# Designing a minibinder against rubrerythrin

The target is rubrerythrin, a non-heme iron protein, or possibly one domain of it. Its sequence: MSTLINLCKAFAGESQARNRYLIYSKAAAKEGLDVIAKLFVETADQEGTHARLLFEMIQSLKKEGQETPKIEAEVPIDFGDTATNLMAAIAGETYEHTIMYPEFAKVAKEEGHTLIATKLNLITRAEENHHARYQKILDELKANNLYKKDSKVFWVCRECGFIFEGTQAPKNCPLCGMPGDYFRIKVDI

The starting binder has 67 residues: DREWTFEDVERAARTRSRDEIEEFVDWAEDRGDYLLLFEALSRLDGEDLEYFVAVVDEFFAERRARQ

Computed backbone of the complex, before any changes:
């Protein structure tokens, strides 16, 4: 099996995932789930980095006059509310770090591409972290814990900027009246 | 809370400091952010790269054995 073809498959997969996560982010934001929207954007940026690294690895293997590779690829098309989108993201990440990348790294090593195999194993570790982060936040969403914390934090109303300190967002903004899902945790920068 | 730079990683590889490289990889692992690690793989070369790769591979092999 050709490592070049496997890298092309991974490149296409990472590129698709980046775009899906940006789409999921917009859906999460519309649902008032800014914590999850932010996670999708951050993860999408990391998928873009993975795609770039894969494309660089492709350059290191392609030969002069290399014909354009052709690959067969599945295109995940599920889309719905944020819980649905998180489950779709988790399924993709699970496939990537338990099946696809480990197999591609094994093939690269067998073909004598040791540095590529190391890079693919590192991408595998990154995808394990993506899976863990998505799973954790899905669990918090299902348990209604996104807007409740174990200790006091600062919340900011997205509509008017009112700042509230507490273990959970207020049910309504005391200043502008918007529902509590208009609140997000204040990020210090 | 150490902030790592590429220069820190390059020095660790150049001086063959296994402990510093493992500390760096552990730092990247804890954050779930591998950007600098991938940058190091792209920018290191020669024997420094070979040493760095060997340490990283051994680090993850040891972590896999403990799971």

The site is helical, spanning parts of target residues 49–56 and 114–129. It offers hydrophobic side chains such as Leu53 and Leu122 alongside polar and charged ones such as Thr118, Lys119 and Arg125. All structures and binding effects here are inferred by computation, not observed.

Each design makes replacements in the binder and is compared with the reference, the best design up to that point.

## Design 1

Problem: How is predicted binding affected by p.Val53Ala?

Solution: It isn't, really. In helix 4, binder Val53 rests against target Thr118, while alanine only grazes Thr118 and Leu115. That packing seems dispensable, and the reference stays.

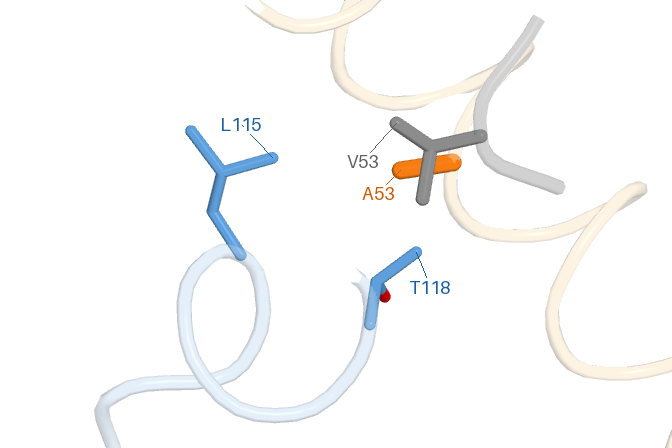
The p.Val53Ala replacement, with the old side chain gray, the new one orange, and target Leu115 and Thr118 blue. Only one of the repeated predictions is pictured each time, with dashes for its possible hydrogen bonds; only those that persist from model to model count as bonds in the text.

## Design 2

Problem: Is the p.Glu29Pro + p.Tyr34Trp + p.Leu37Tyr + p.Leu49Tyr variant expected to bind less well than the reference?

Solution: Yes, weaker binding is predicted. No reliable placement on the target emerges. Proline cannot supply Glu29's salt bridge to target Arg125 and may disturb helix 2, while the larger rings may crowd the interface. The individual effects cannot be separated.

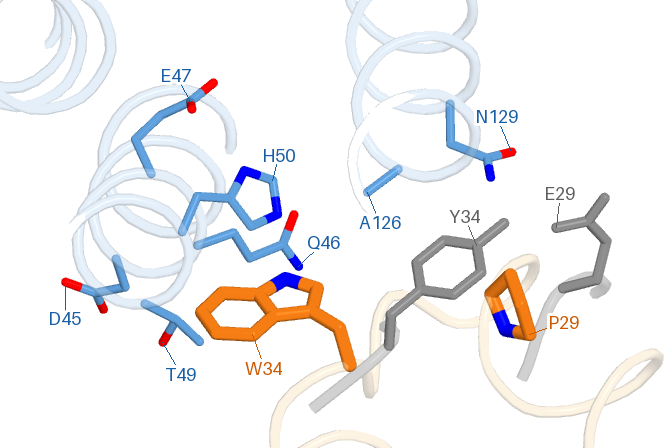
The p.Tyr34Trp + p.Glu29Pro replacements, overlaid on the reference pose near target His50, Ala126 and Asn129.

## Design 3

Problem: After p.Tyr34Phe + p.Asp57Asn, is the binder predicted to attach better than before?

Solution: No, it is predicted to attach less well, and its position is uncertain. In the reference, Tyr34 lies against target Arg125 and Ala126, and Asp57 hydrogen-bonds to target Thr118. Losing the hydroxyl, the charge or both may be responsible.

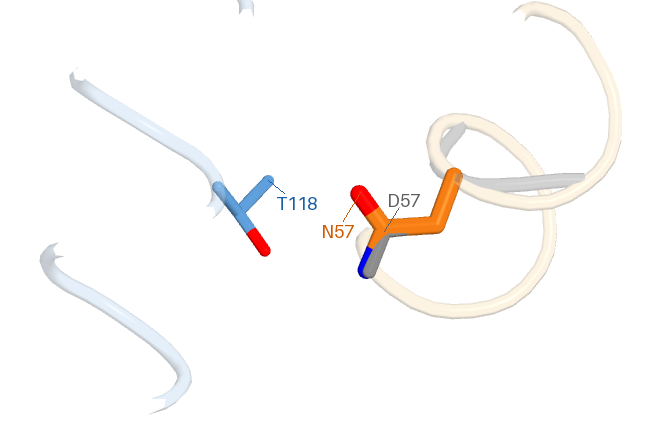
The p.Asp57Asn replacement, overlaid on the reference pose beside target Thr118.

## Design 4

Problem: What consequence does p.Glu29His + p.Tyr34Phe + p.Leu37Met + p.Val56Arg have for predicted binding?

Solution: Predicted binding becomes weaker, with no dependable pose. The acid facing target Arg125 is gone, and a positive charge replaces Val56 near hydrophobic target Leu122. Either could hurt, as could the other replacements.

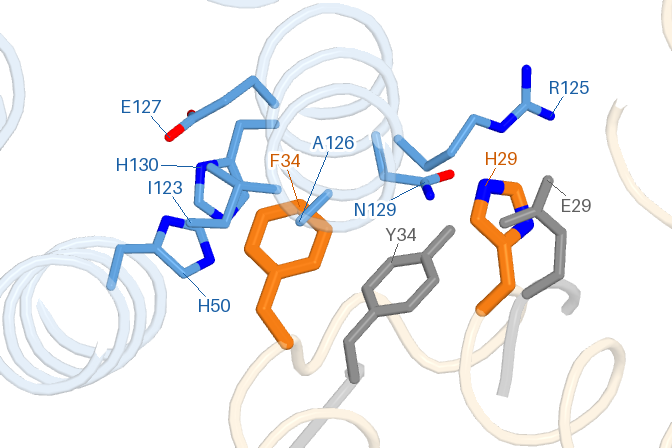
The p.Tyr34Phe + p.Glu29His replacements, overlaid on the reference pose near target Arg125, Ala126 and Asn129.

## Design 5

Problem: How is the computed thermodynamic favourability of binding affected by p.Glu29Asp?

Solution: It goes up, and this becomes the reference. Both acids form a salt bridge from helix 2 to target Arg125, so the contacts alone do not explain the gain. The shorter aspartate may lose less freedom on binding.

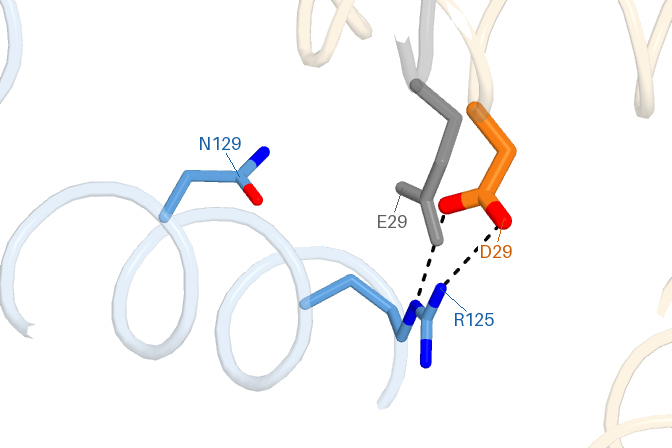
The p.Glu29Asp replacement, with target Arg125 and Asn129.

## Design 6

Problem: How does p.Val53Ala affect predicted binding in this new reference?

Solution: Hardly at all. Valine now only brushes target Thr114, Leu115 and Thr118, and alanine just Thr118. Binder Tyr34 gains a hydrogen bond to target Asn129 without a clear benefit, so valine stays.

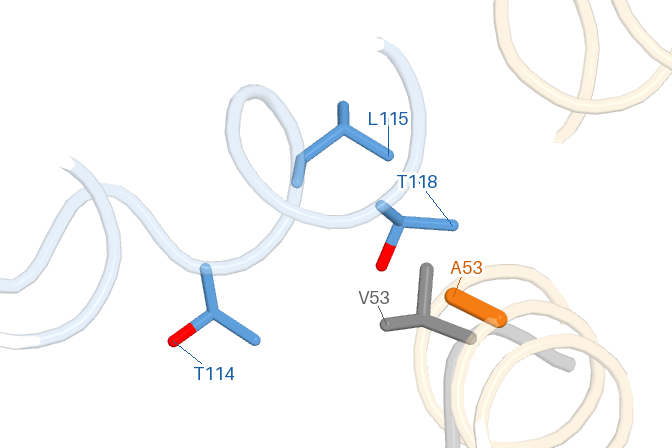
The p.Val53Ala replacement, with target Thr114, Leu115 and Thr118.

## Design 7

Problem: Is the p.Leu41Val variant expected to bind less well than the reference?

Solution: Yes, weaker binding is predicted. From helix 3, Leu41 reaches target Leu115, Thr118 and Lys119, whereas valine keeps only Lys119. It is probably too short to fill this space.

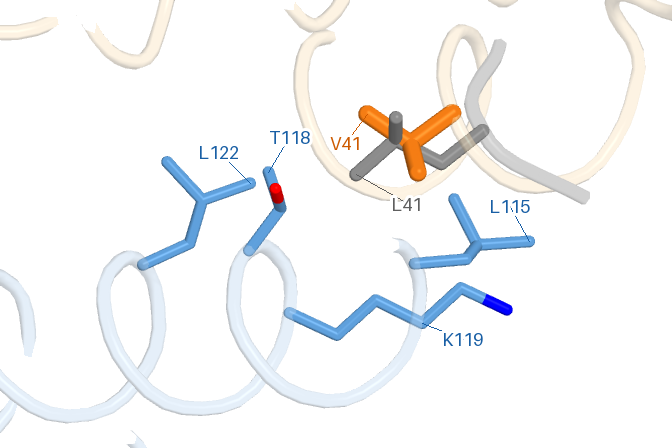
The p.Leu41Val replacement, with target Leu115, Thr118, Lys119 and Leu122.

## Design 8

Problem: After p.Val25Leu + p.Ser42Asp, is the binder predicted to attach better?

Solution: Yes, it is, and both replacements carry forward. In helix 3, Ser42 scarcely meets target Lys119, but aspartate forms a salt bridge with it, despite the like charge of target Glu56 nearby. Residue 25 makes no lasting target contact in either form. The bridge is a plausible cause, though it is not tested alone.

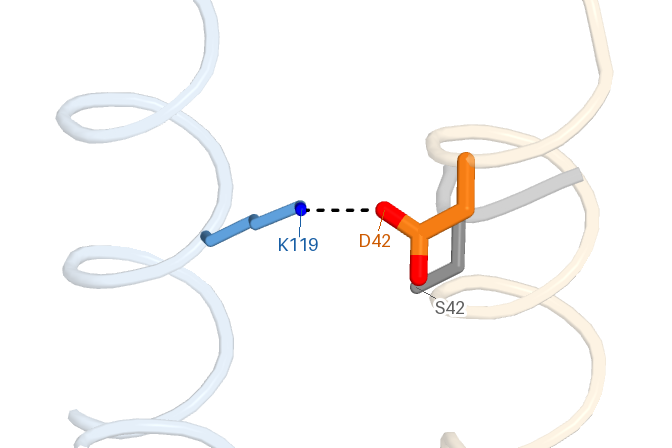
The p.Ser42Asp replacement, with target Lys119.

## Design 9

Problem: What consequence does p.Asp29Glu + p.Leu35Asp + p.Phe59Leu + p.Ala65Arg have for predicted binding?

Solution: Predicted binding becomes much weaker. Glu29 keeps the bridge to target Arg125, but binder Tyr34 stops packing against that arginine. Asp35 puts a charge where leucine skimmed target Thr49 and Arg52, and residues 59 and 65 have no persistent target contact. Undoing Design 5 may explain part of the loss.

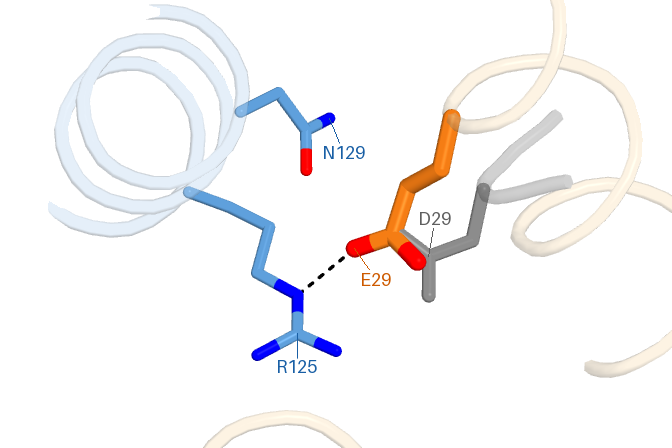
The p.Asp29Glu replacement, with target Arg125 and Asn129.

## Design 10

Problem: How is the computed favourability of binding affected by p.Asp57Glu?

Solution: It goes down. Glutamate still hydrogen-bonds from helix 4 to target Thr118, but neither it nor binder Leu41 packs against that threonine any longer. The extra length seems to loosen a snug fit.

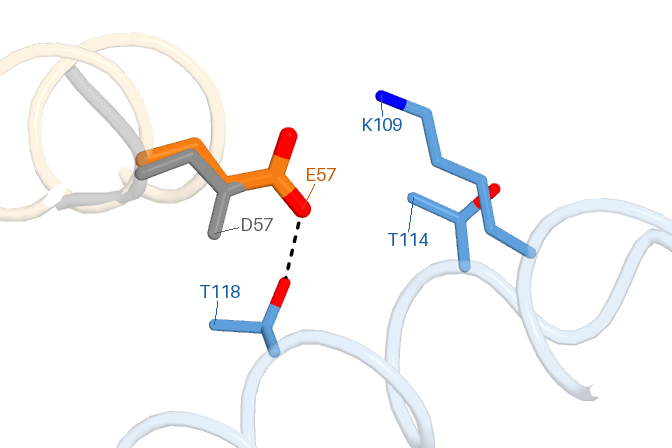
The p.Asp57Glu replacement, with target Lys109, Thr114 and Thr118.

## Design 11

Problem: How is predicted binding affected by p.Phe38Leu?

Solution: Negatively. Phe38, in helix 3, sits among target Leu53, Lys119, Leu122 and Ile123. Leucine retains all but Ile123. A flat ring may suit this largely hydrophobic patch better than a branched chain.

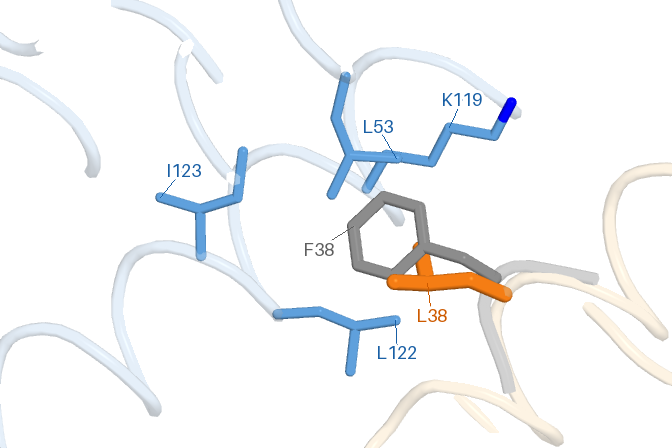
The p.Phe38Leu replacement, with target Leu53, Lys119, Leu122 and Ile123.

## Design 12

Problem: Is the p.Phe60Leu variant expected to bind less well than the reference?

Solution: No, better binding is predicted, and this becomes the reference. Leucine keeps the packing on target Leu122 and Arg125 and adds Asn121. Binder Arg63 also settles against target Arg125, and binder Gln67 hydrogen-bonds to target Glu128. A smaller side chain may let the end of helix 4 lie closer.

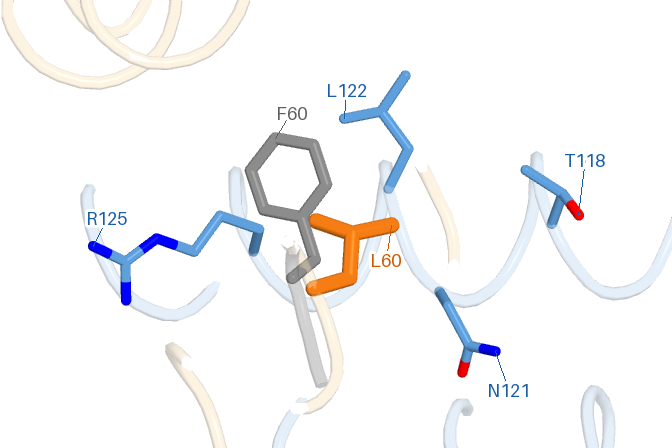
The p.Phe60Leu replacement, with target Thr118, Asn121, Leu122 and Arg125.

## Design 13

Problem: After p.Leu35Ala + p.Val56Pro, is the binder predicted to attach better?

Solution: No, it is predicted to attach far less well, without a trustworthy pose. In the reference, Leu35 only grazes target Thr49, while Val56 rests on target Thr118. Proline within helix 4 is the likelier culprit, since it breaks backbone hydrogen bonding, but it is not tested alone.

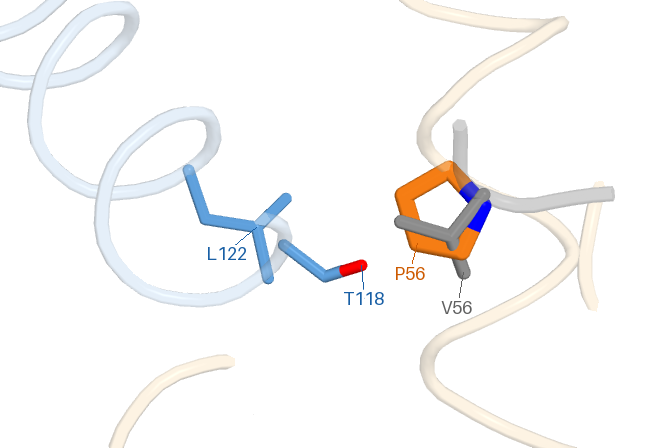
The p.Val56Pro replacement, with target Thr118 and Leu122.

## Design 14

Problem: What consequence does p.Phe38Trp have for predicted binding?

Solution: Essentially none, so phenylalanine stays. Tryptophan covers the same target residues: Leu53, Lys119, Leu122 and Ile123. The patch apparently accepts a larger ring without rewarding it.

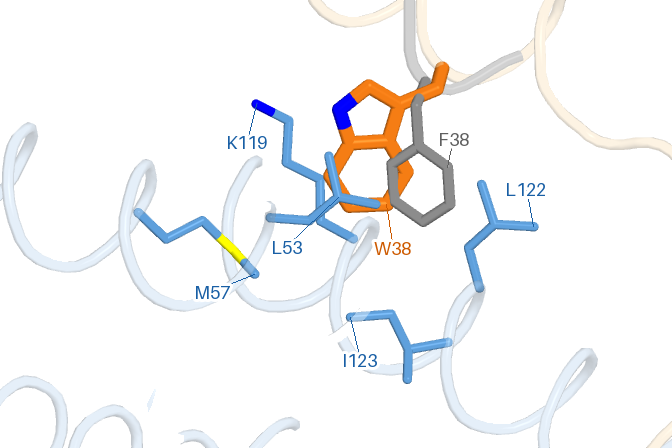
The p.Phe38Trp replacement, with target Leu53, Met57, Lys119, Leu122 and Ile123.

## Design 15

Problem: How is the computed favourability of binding affected by p.Leu60Thr?

Solution: It is about the same, and leucine stays. Threonine keeps target Asn121 and Leu122 but loses Arg125, while binder Val56 gains packing on Leu122, perhaps compensating. This position seems content with less bulk than phenylalanine.

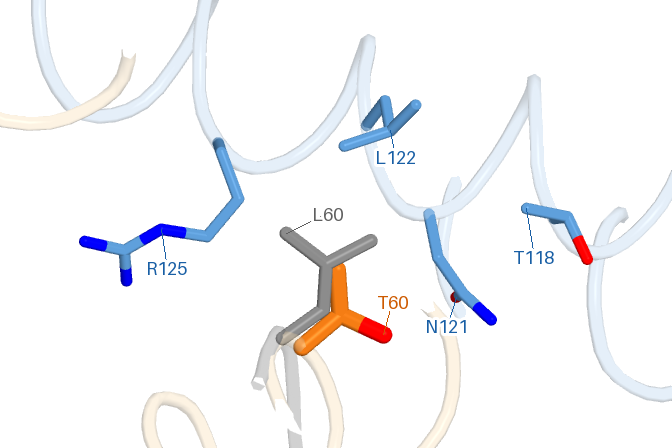
The p.Leu60Thr replacement, with target Thr118, Asn121, Leu122 and Arg125.

## Design 16

Problem: How is predicted binding affected by p.Leu37Trp + p.Leu41Ala + p.Val56Ile + p.Gln67Asn?

Solution: Very negatively, and no convincing complex forms. Tryptophan may crowd target Leu122, where Leu37 sits, and alanine probably cannot cover target Leu115 and Lys119 as Leu41 does. The latter fits Design 7, though any of these replacements could contribute.

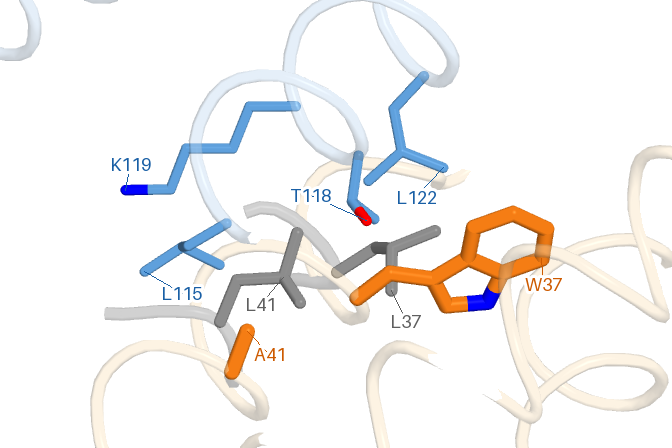
The p.Leu41Ala + p.Leu37Trp replacements, with target Leu115, Thr118, Lys119 and Leu122.

## Design 17

Problem: Is the p.Glu20Ala + p.Glu23Ala + p.Leu37Ile + p.Phe38His variant expected to bind less well than the reference?

Solution: No, better binding is predicted, and all four replacements carry forward. Ile37 keeps the contact with target Leu122. His38 lies against target Leu53, Lys119 and Leu122 but misses Ile123, as leucine did, so that contact seems optional. Positions 20 and 23, in helix 2, have no stable target contact before or after. The contacts do not explain the gain, and no single replacement can be credited.

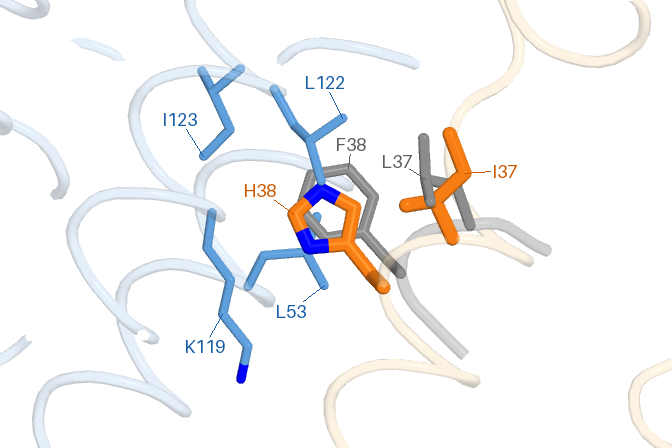
The p.Phe38His + p.Leu37Ile replacements, with target Leu53, Lys119, Leu122 and Ile123.

## Design 18

Problem: After p.Asp29Glu + p.Tyr34Leu + p.Leu49Phe + p.Arg64Lys, is the binder predicted to attach better?

Solution: No, it is predicted to attach much less well, and its placement is unresolved. Leucine lacks the ring that Tyr34 lays on target Arg125 and Ala126, and the hydroxyl that bonds to target Asn129. Glu29 reverses an earlier gain, while residues 49 and 64 have only slight contacts to lose. The cause is not isolated.

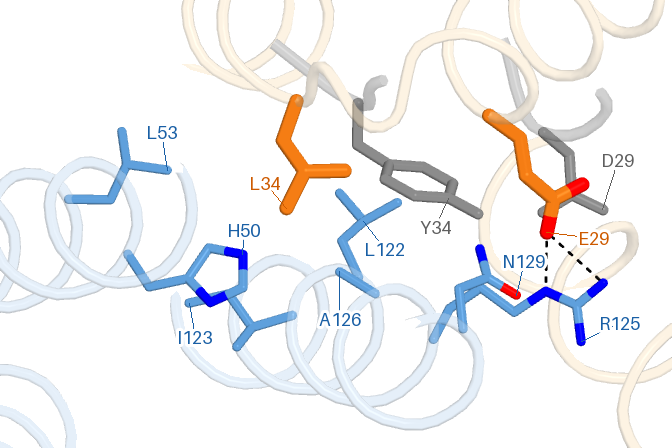
The p.Tyr34Leu + p.Asp29Glu replacements, with target Arg125, Ala126 and Asn129 among the residues drawn.

## What the target wants

Design 17 is the best overall, combining its replacements with those of Designs 5, 8 and 12. It is predicted to bind far better than the start, through a confidently modelled interface.

Its sequence: DREWTFEDVERAARTRSRDAIEAFLDWADDRGDYLLIHEALDRLDGEDLEYFVAVVDEFLAERRARQ

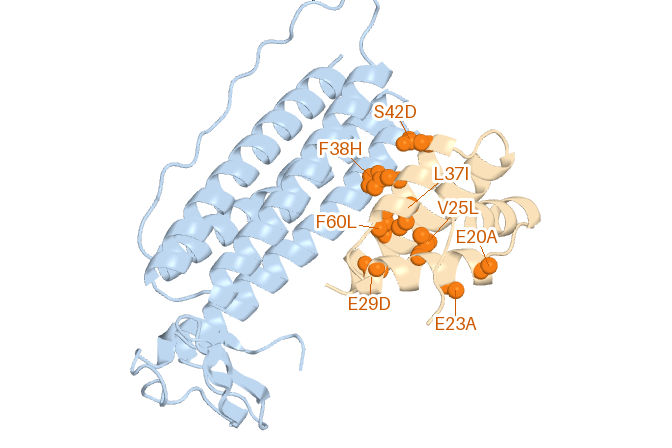
The final complex, with the target pale blue, the binder pale orange, and side chains that differ from the start as orange spheres.

The predictions favor close packing around target Leu122 and its neighbors. In binder helix 3, that means leucine or isoleucine at 37, a ring at 38, and the reach of leucine at 41. In helix 4, position 60 does better with a modest side chain than with phenylalanine, and position 53 tolerates alanine.

Around this core they favor short acids on the binder: Asp29 for target Arg125, Asp57 for target Thr118 and, on less direct evidence, Asp42 for target Lys119. Binder Tyr34, which meets target Arg125, Ala126 and Asn129, looks worth keeping, although it is only ever replaced alongside other residues.

The predictions argue against lengthening the acids at binder positions 29 and 57, shortening Leu41, or putting leucine at 38. Helical prolines and large rings at 37 also look risky, but appear only in combinations.